# Tuning a nanobody against an Ideonella lysozyme inhibitor domain

The surface this nanobody covers is a set of β-strands and adjoining loops on a C-type lysozyme inhibitor domain-containing protein from Ideonella. It mixes small residues and tryptophans with arginines, lysines and aspartates.

Target sequence: MNRPLLWLALAGLSFAACSGVQASSARYHCEGGLVLQADLTPRAGRVLAGQTWWAVKRLREPAVRYRDDKKIVTLAMMGRRATWQEGNGPVLNCELVQPDFPHKF

Starting nanobody: DVQLVESGGGLVQAGGSLGLSCAASGTISSISEMGWYRQAPGKQREMVATSFDEDSFLYADSAKGRFTISRDNAKNTVYLQMNSLKPEDTAVYYCNYLGYNSNGRFRQYWGQGTQVTVSS

In silico complex, binder last:
Amino acid sequence: MNRPLLWLALAGLSFAACSGVQASSARYHCEGGLVLQADLTPRAGRVLAGQTWWAVKRLREPAVRYRDDKKIVTLAMMGRRATWQEGNGPVLNCELVQPDFPHKF
Amino acid sequence: DVQLVESGGGLVQAGGSLGLSCAASGTISSISEMGWYRQAPGKQREMVATSFDEDSFLYADSAKGRFTISRDNAKNTVYLQMNSLKPEDTAVYYCNYLGYNSNGRFRQYWGQGTQVTVSS
């Protein structure tokens, strides 16, 4: 492939590529058998709780807590532990499932 | 509710570049995911790149280093710049929105899809 315009486009894109932060993924197992999959940056992300996705944003506070726009769900994180609450329901204790060996996921 | 309008698909040669855009209209929540998924014939739909805010992204491994997602919250629009395209990137690319709608319900919405075809 000897198209000079294509090469110039590739070079230009690397400059425009970065304005944000890549999310990190984590899985938690919570009381009652609930599984959470969290894809989070320090500012925002999403949480899959059971079969329901939630878009969330980190609260402006020292504690690491994420909530949705209407403040229905809360994910609070402390090291390997987390809590999950939906509405006025119980606060569920959750444990981080370490990223397994790649061959297990 | 929420309507998603995709544009920018088409046919390109391998090694080429293509930019996609998706504008969301209707009632759009301030905390929302907007991003791009793709589906090749005979394969499951897979995430390509998604954004949680103008500065918060998640990329599939296949997209890292070649694709760039960006988001303009003022326009409720998400973009995907695709470079160094390969024939295996050939797929229908779908815009996705996850957030509250006008009825106060948390929902996932999909665009109609735009075809990207990469010839060798």

All structures and outcomes here are computed predictions, plausible but untested by experiment. Numbering runs sequentially along each chain, without an antibody scheme. Each trial makes replacements in the template, meaning the best nanobody so far.

## Trial 1: F52H, S56Y, Y59N

In CDR2, F52 rests on target D39, A44, G45 and R46, S56 hydrogen-bonds to target T41, and Y59 grazes target Q22. Replacing all three scores far below the template. No reliable binding pose emerges, and the blame cannot be divided among them.

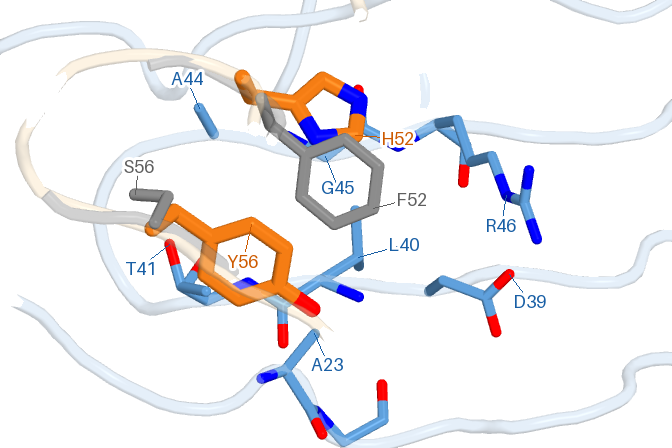
F52H and S56Y are overlaid on the earlier pose near target D39, T41 and R46, with old side chains gray, new ones orange and target residues blue. In every panel, a dashed line is a polar contact in that particular model; the discussion ignores those that don't recur across predictions.

## Trial 2: S30N

S30 in CDR1 hydrogen-bonds to target D69 through both backbone and side chain. Asparagine ranks about level, so the template stays. The backbone bond survives and binder S29 now touches D69, suggesting that the serine hydroxyl is dispensable here.

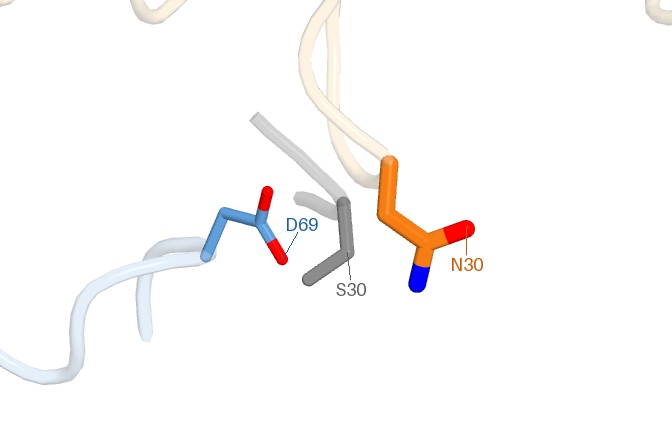
S30N is shown beside target D69.

## Trial 3: I31Y, F57H

I31 in CDR1 nestles against target A55, V56, K57 and D69. F57 in CDR2 lies on target G20 and pairs its backbone with V21 and A23. The variant underperforms in silico. Its placement is uncertain; tyrosine may be too bulky, but histidine could also contribute.

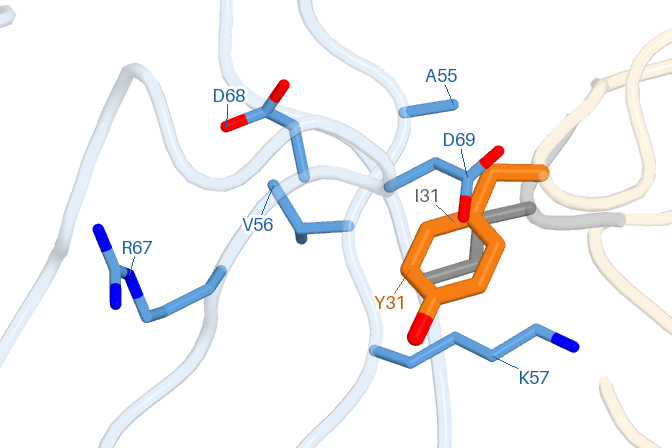
I31Y is shown with target A55, V56, K57 and D69.

## Trial 4: F57M

This time F57, which contacts target G20, V21 and A23, changes alone. Predicted binding is essentially unchanged, and the template keeps phenylalanine. Methionine preserves the backbone pairing and leans on G20 and V21, so an aromatic ring seems unnecessary.

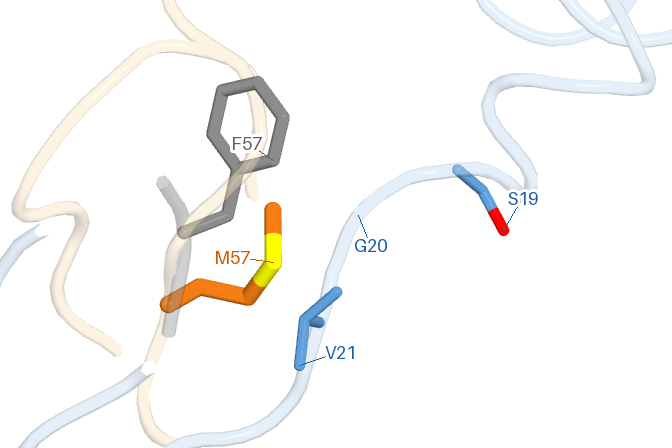
F57M appears beside target S19, G20 and V21.

## Trial 5: L58A

L58 in CDR2 sits against target A23 and D39. With alanine there, the nanobody is predicted to bind far worse. The model cannot place it convincingly, which suggests that leucine's nonpolar bulk helps anchor CDR2.

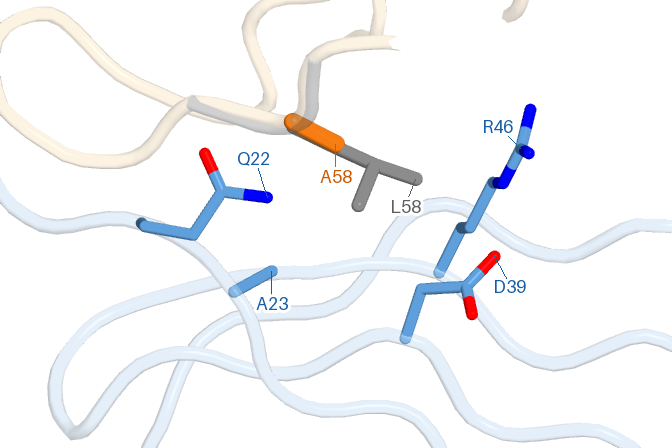
L58A is overlaid on the earlier pose near target A23 and D39.

## Trial 6: S30G, F52L, F106M

S30 bonds to target D69, F52 covers target D39 and A44 through R46, and F106 in CDR3 lies along target W53, W54 and A55. The combination outperforms the template in silico and takes its place.

G30 only brushes D69, L52 retains G45 and R46, and M106 retains W54 and A55. Binder I31 gains a backbone hydrogen bond to target D69, and binder D53 a salt bridge to target R43. Binder E33 gives up its salt bridge with target R46 and meets A55. Smaller side chains may let the loops settle differently, though no single replacement can be credited.

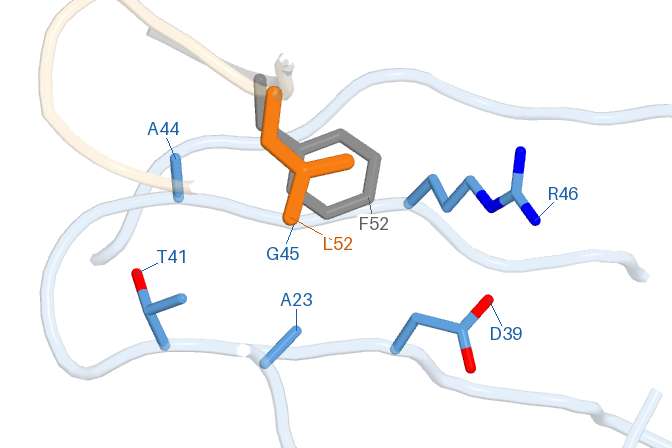
F52L is shown with target D39, A44, G45 and R46.

## Trial 7: D55E

D55 in CDR2 forms a salt bridge with target R43 and a backbone hydrogen bond with target V21. Glutamate ranks higher and is carried forward. It makes the same contacts, so they do not explain the gain.

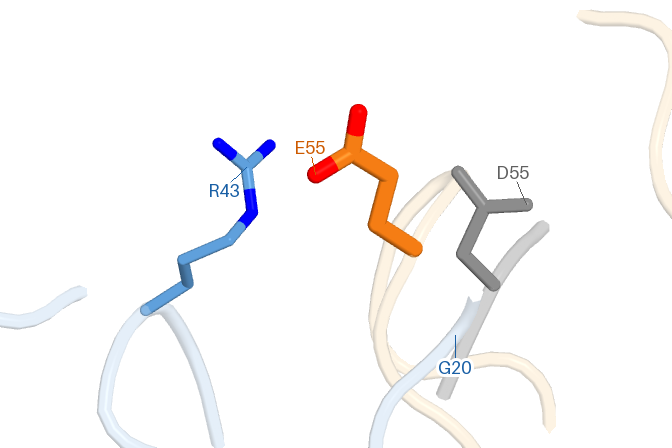
D55E appears with target G20 and R43.

## Trial 8: T50K

T50 in CDR2 is only just in reach of target R46. Lysine scores far below the template. No dependable pose results, plausibly because a long, positive side chain crowds and repels the arginine.

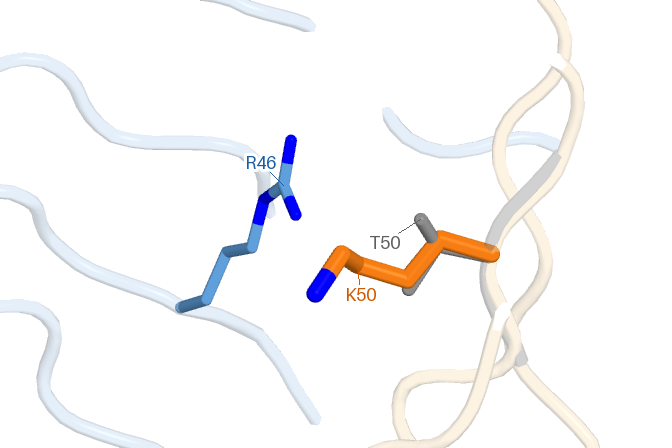
T50K is overlaid on the earlier pose beside target R46.

## Trial 9: E33S

E33 in CDR1 now rests on target A55. The serine variant is predicted to bind better and becomes the template. S33 merely skims target R46 and A55. The backbone bond to target D69 moves from binder I31 to G30, and binder Y100 loses hydrogen bonds to the backbone of target D69 and K70. Perhaps the benefit is removing a partly buried charge that no longer has a partner.

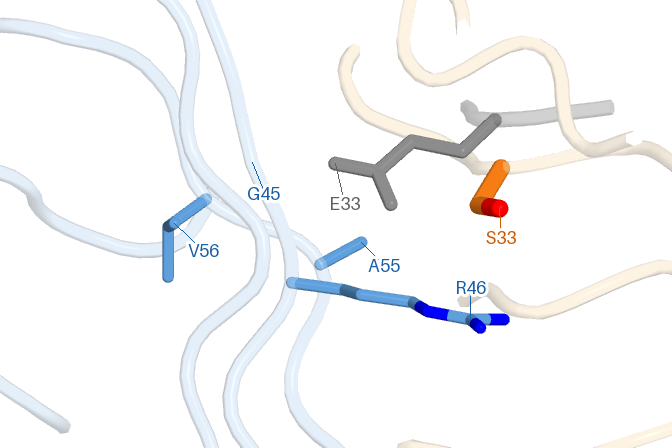
E33S is shown near target R46 and A55.

## Trial 10: S32K, T50N, D53E

S32 in CDR1 grazes target A55, T50 grazes target R46, and D53 in CDR2 pairs with target R43 while touching A44. This set ranks far lower. In a shifted pose, K32 forms a salt bridge with target D69 and E53 with target K57, but each also approaches a like charge. Binder I31 loses target A55 and V56. Repulsion and lost packing probably outweigh the new bridges.

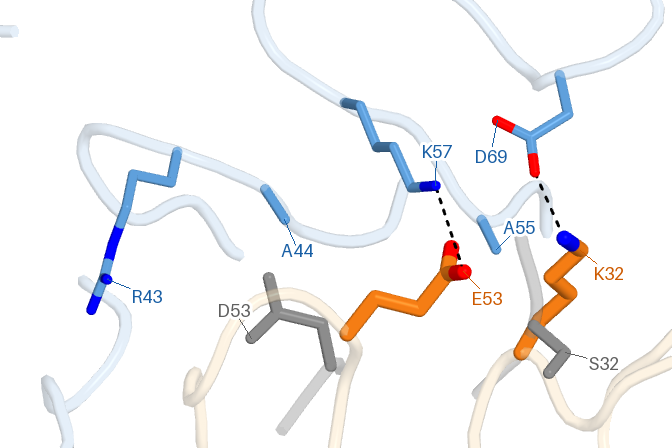
D53E and S32K appear with target R43, K57 and D69.

## Trial 11: G30S, E55T

G30 makes a backbone bond to target D69, while E55 holds target R43 by a salt bridge and V21 through its backbone. The pair scores above the template, and both are kept. The restored S30 hydrogen-bonds to D69; T55 keeps the V21 pairing and hydrogen-bonds to R43. A charge at position 55 appears optional, although either replacement could drive the gain.

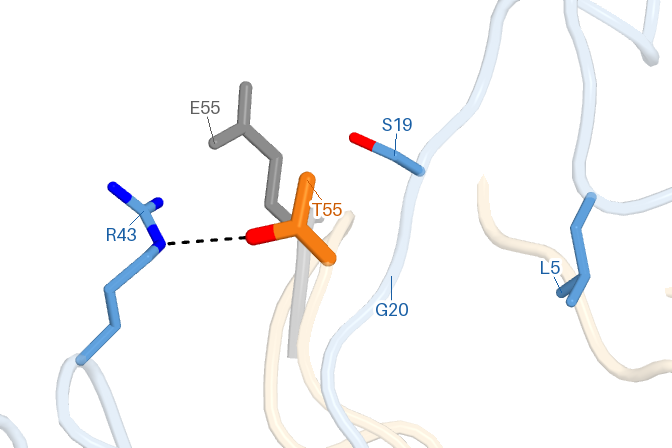
E55T is shown with target S19, G20 and R43.

## Trial 12: S56K, F57L

S56 hydrogen-bonds to target T41, and F57 runs along target G20, V21 and A23. Together the replacements underperform badly in silico, leaving no trustworthy pose. Since methionine is tolerated at 57, the likelier culprit is lysine displacing a compact hydrogen-bonding residue, but it is not tested alone.

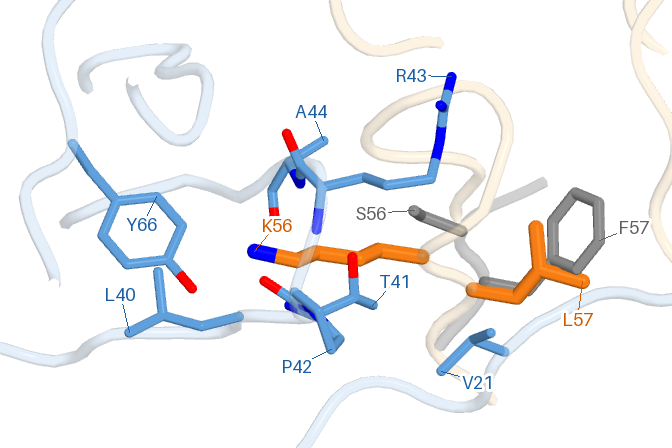
S56K and F57L are overlaid on the earlier pose near target V21, T41 and R43.

## Trial 13: L52Y, F57S

L52 now covers target A44, G45 and R46, while F57 pairs with target V21 and A23. Predicted binding is far worse. Y52 adds target A23 and T41, and binder S33 and N96 gain hydrogen bonds to R46. However, S57 loses the backbone pairing, which may matter more than those additions.

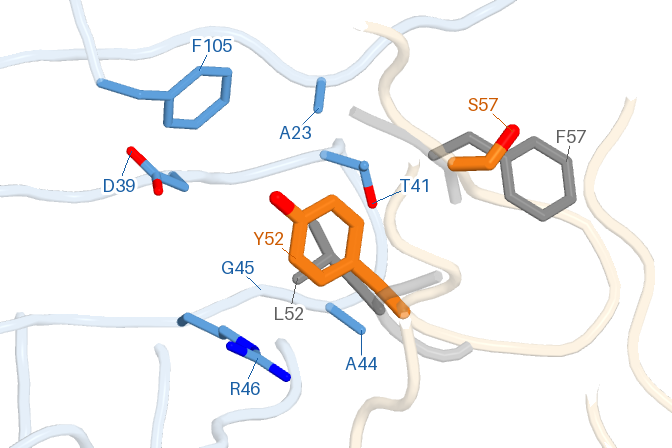
L52Y and F57S appear with target A23, T41 and R46.

## Trial 14: T55R, F57I, L58E

T55 bonds to target V21 and R43, F57 to target V21 and A23, and L58 contacts target A23 and D39. The variant ranks much lower. It docks differently: R55 and I57 find no stable partners, and E58 forms salt bridges with target R80 and R81. Placing like charges beside R43 and D39 may disfavor the original pose.

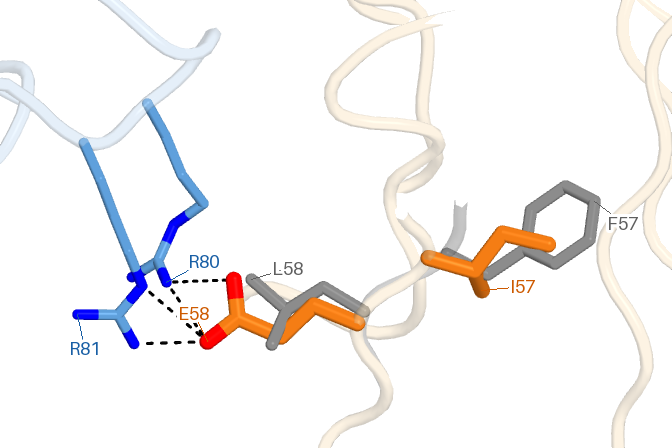
L58E and F57I are shown near target R80 and R81, with the old binder overlaid on the new pose.

## Trial 15: S32R, L52M, Y59F

S32 and Y59 lightly touch target A55 and Q22 respectively, and L52 lies over target A44 through R46. This combination scores below the template. M52 adds target D39, while R32 and F59 remain marginal, so the contacts leave the drop unexplained.

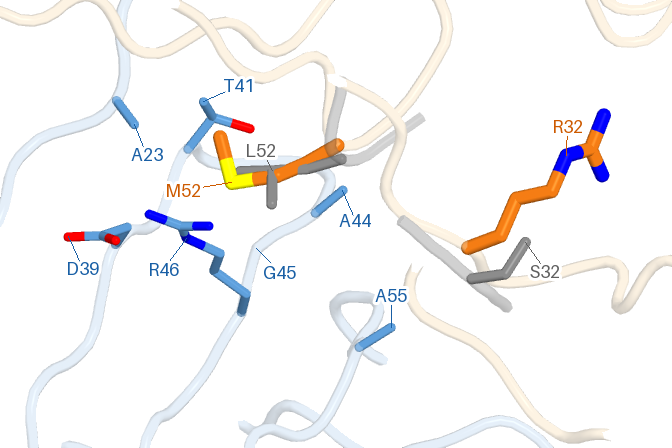
L52M and S32R appear with target D39, R46 and A55.

## Trial 16: L52F

L52, on target A44, G45 and R46, returns to phenylalanine. The two rank about equally, and leucine stays. F52 also reaches target A23 and D39, while binder D53 loses A44. At least in this template, either hydrophobic side chain seems adequate.

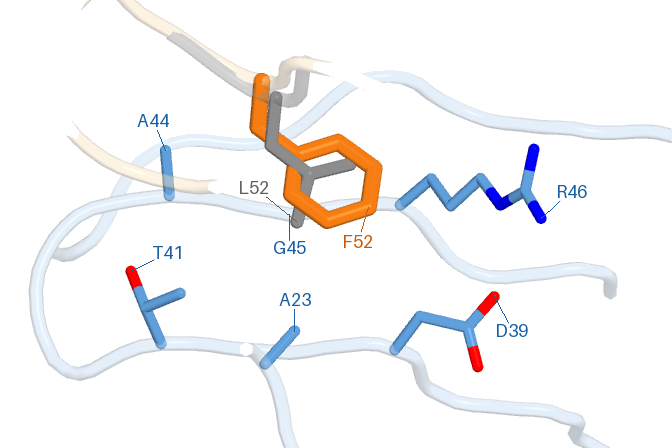
L52F is shown with target A23, D39, A44 and R46.

## Trial 17: L98F

L98 in CDR3 fits against target W53 and A55. The phenylalanine variant is predicted to bind much worse. It has no well-defined pose, possibly because the rigid ring cannot fit where leucine does.

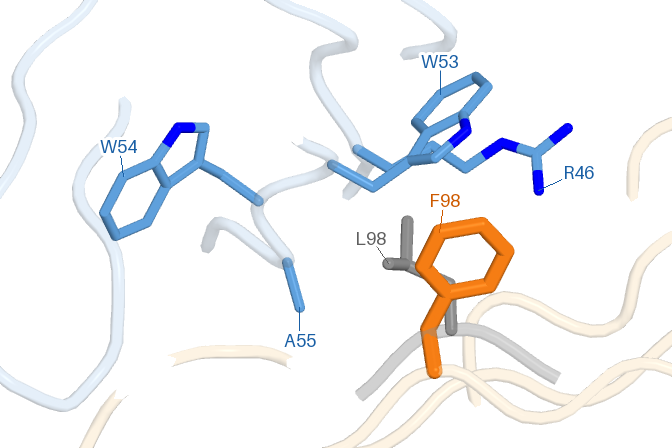
L98F appears beside target W53, W54 and A55.

## The resulting design: E33S, F52L, D55T, F106M

The best design comes from trial 11. It ranks far higher than the starting nanobody, and its interface is confidently predicted.

Final sequence: DVQLVESGGGLVQAGGSLGLSCAASGTISSISSMGWYRQAPGKQREMVATSLDETSFLYADSAKGRFTISRDNAKNTVYLQMNSLKPEDTAVYYCNYLGYNSNGRMRQYWGQGTQVTVSS

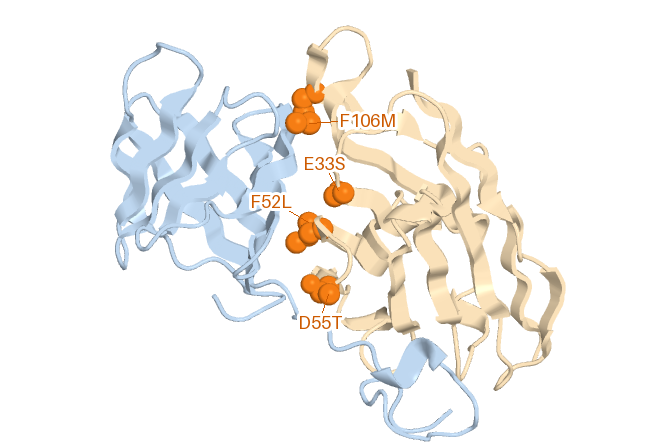
The whole complex shows the target in pale blue and the binder in pale orange, with side chains that differ from the start as orange spheres.

## What this target wants from a binder

The predictions favor a CDR2 whose backbone pairs with target V21 and A23 through binder positions 55 and 57. Phenylalanine or methionine suits 57, and threonine or glutamate at 55 engages target R43, as does binder D53. They also favor leucine at 58 against target A23 and D39, serine at 56 beside target T41, and leucine or phenylalanine at 52 over target A44 through R46.

Around target W53 through K57, the favored binder residues are hydrophobic: I31, L98 and M106. Binder S30 and Y100 supply hydrogen bonds to target D69 and D68, framework Y37 bonds to target R46, and serine is preferred to glutamate at binder position 33.

The clearest predicted liabilities are alanine at 58, phenylalanine at 98 and lysine at 50. Combined replacements also caution against polar residues at 57, positive charges at 32, 55 or 56, and a negative charge at 58. In these models, extra contacts do not appear to compensate for losing the backbone pairing or the existing hydrophobic fit.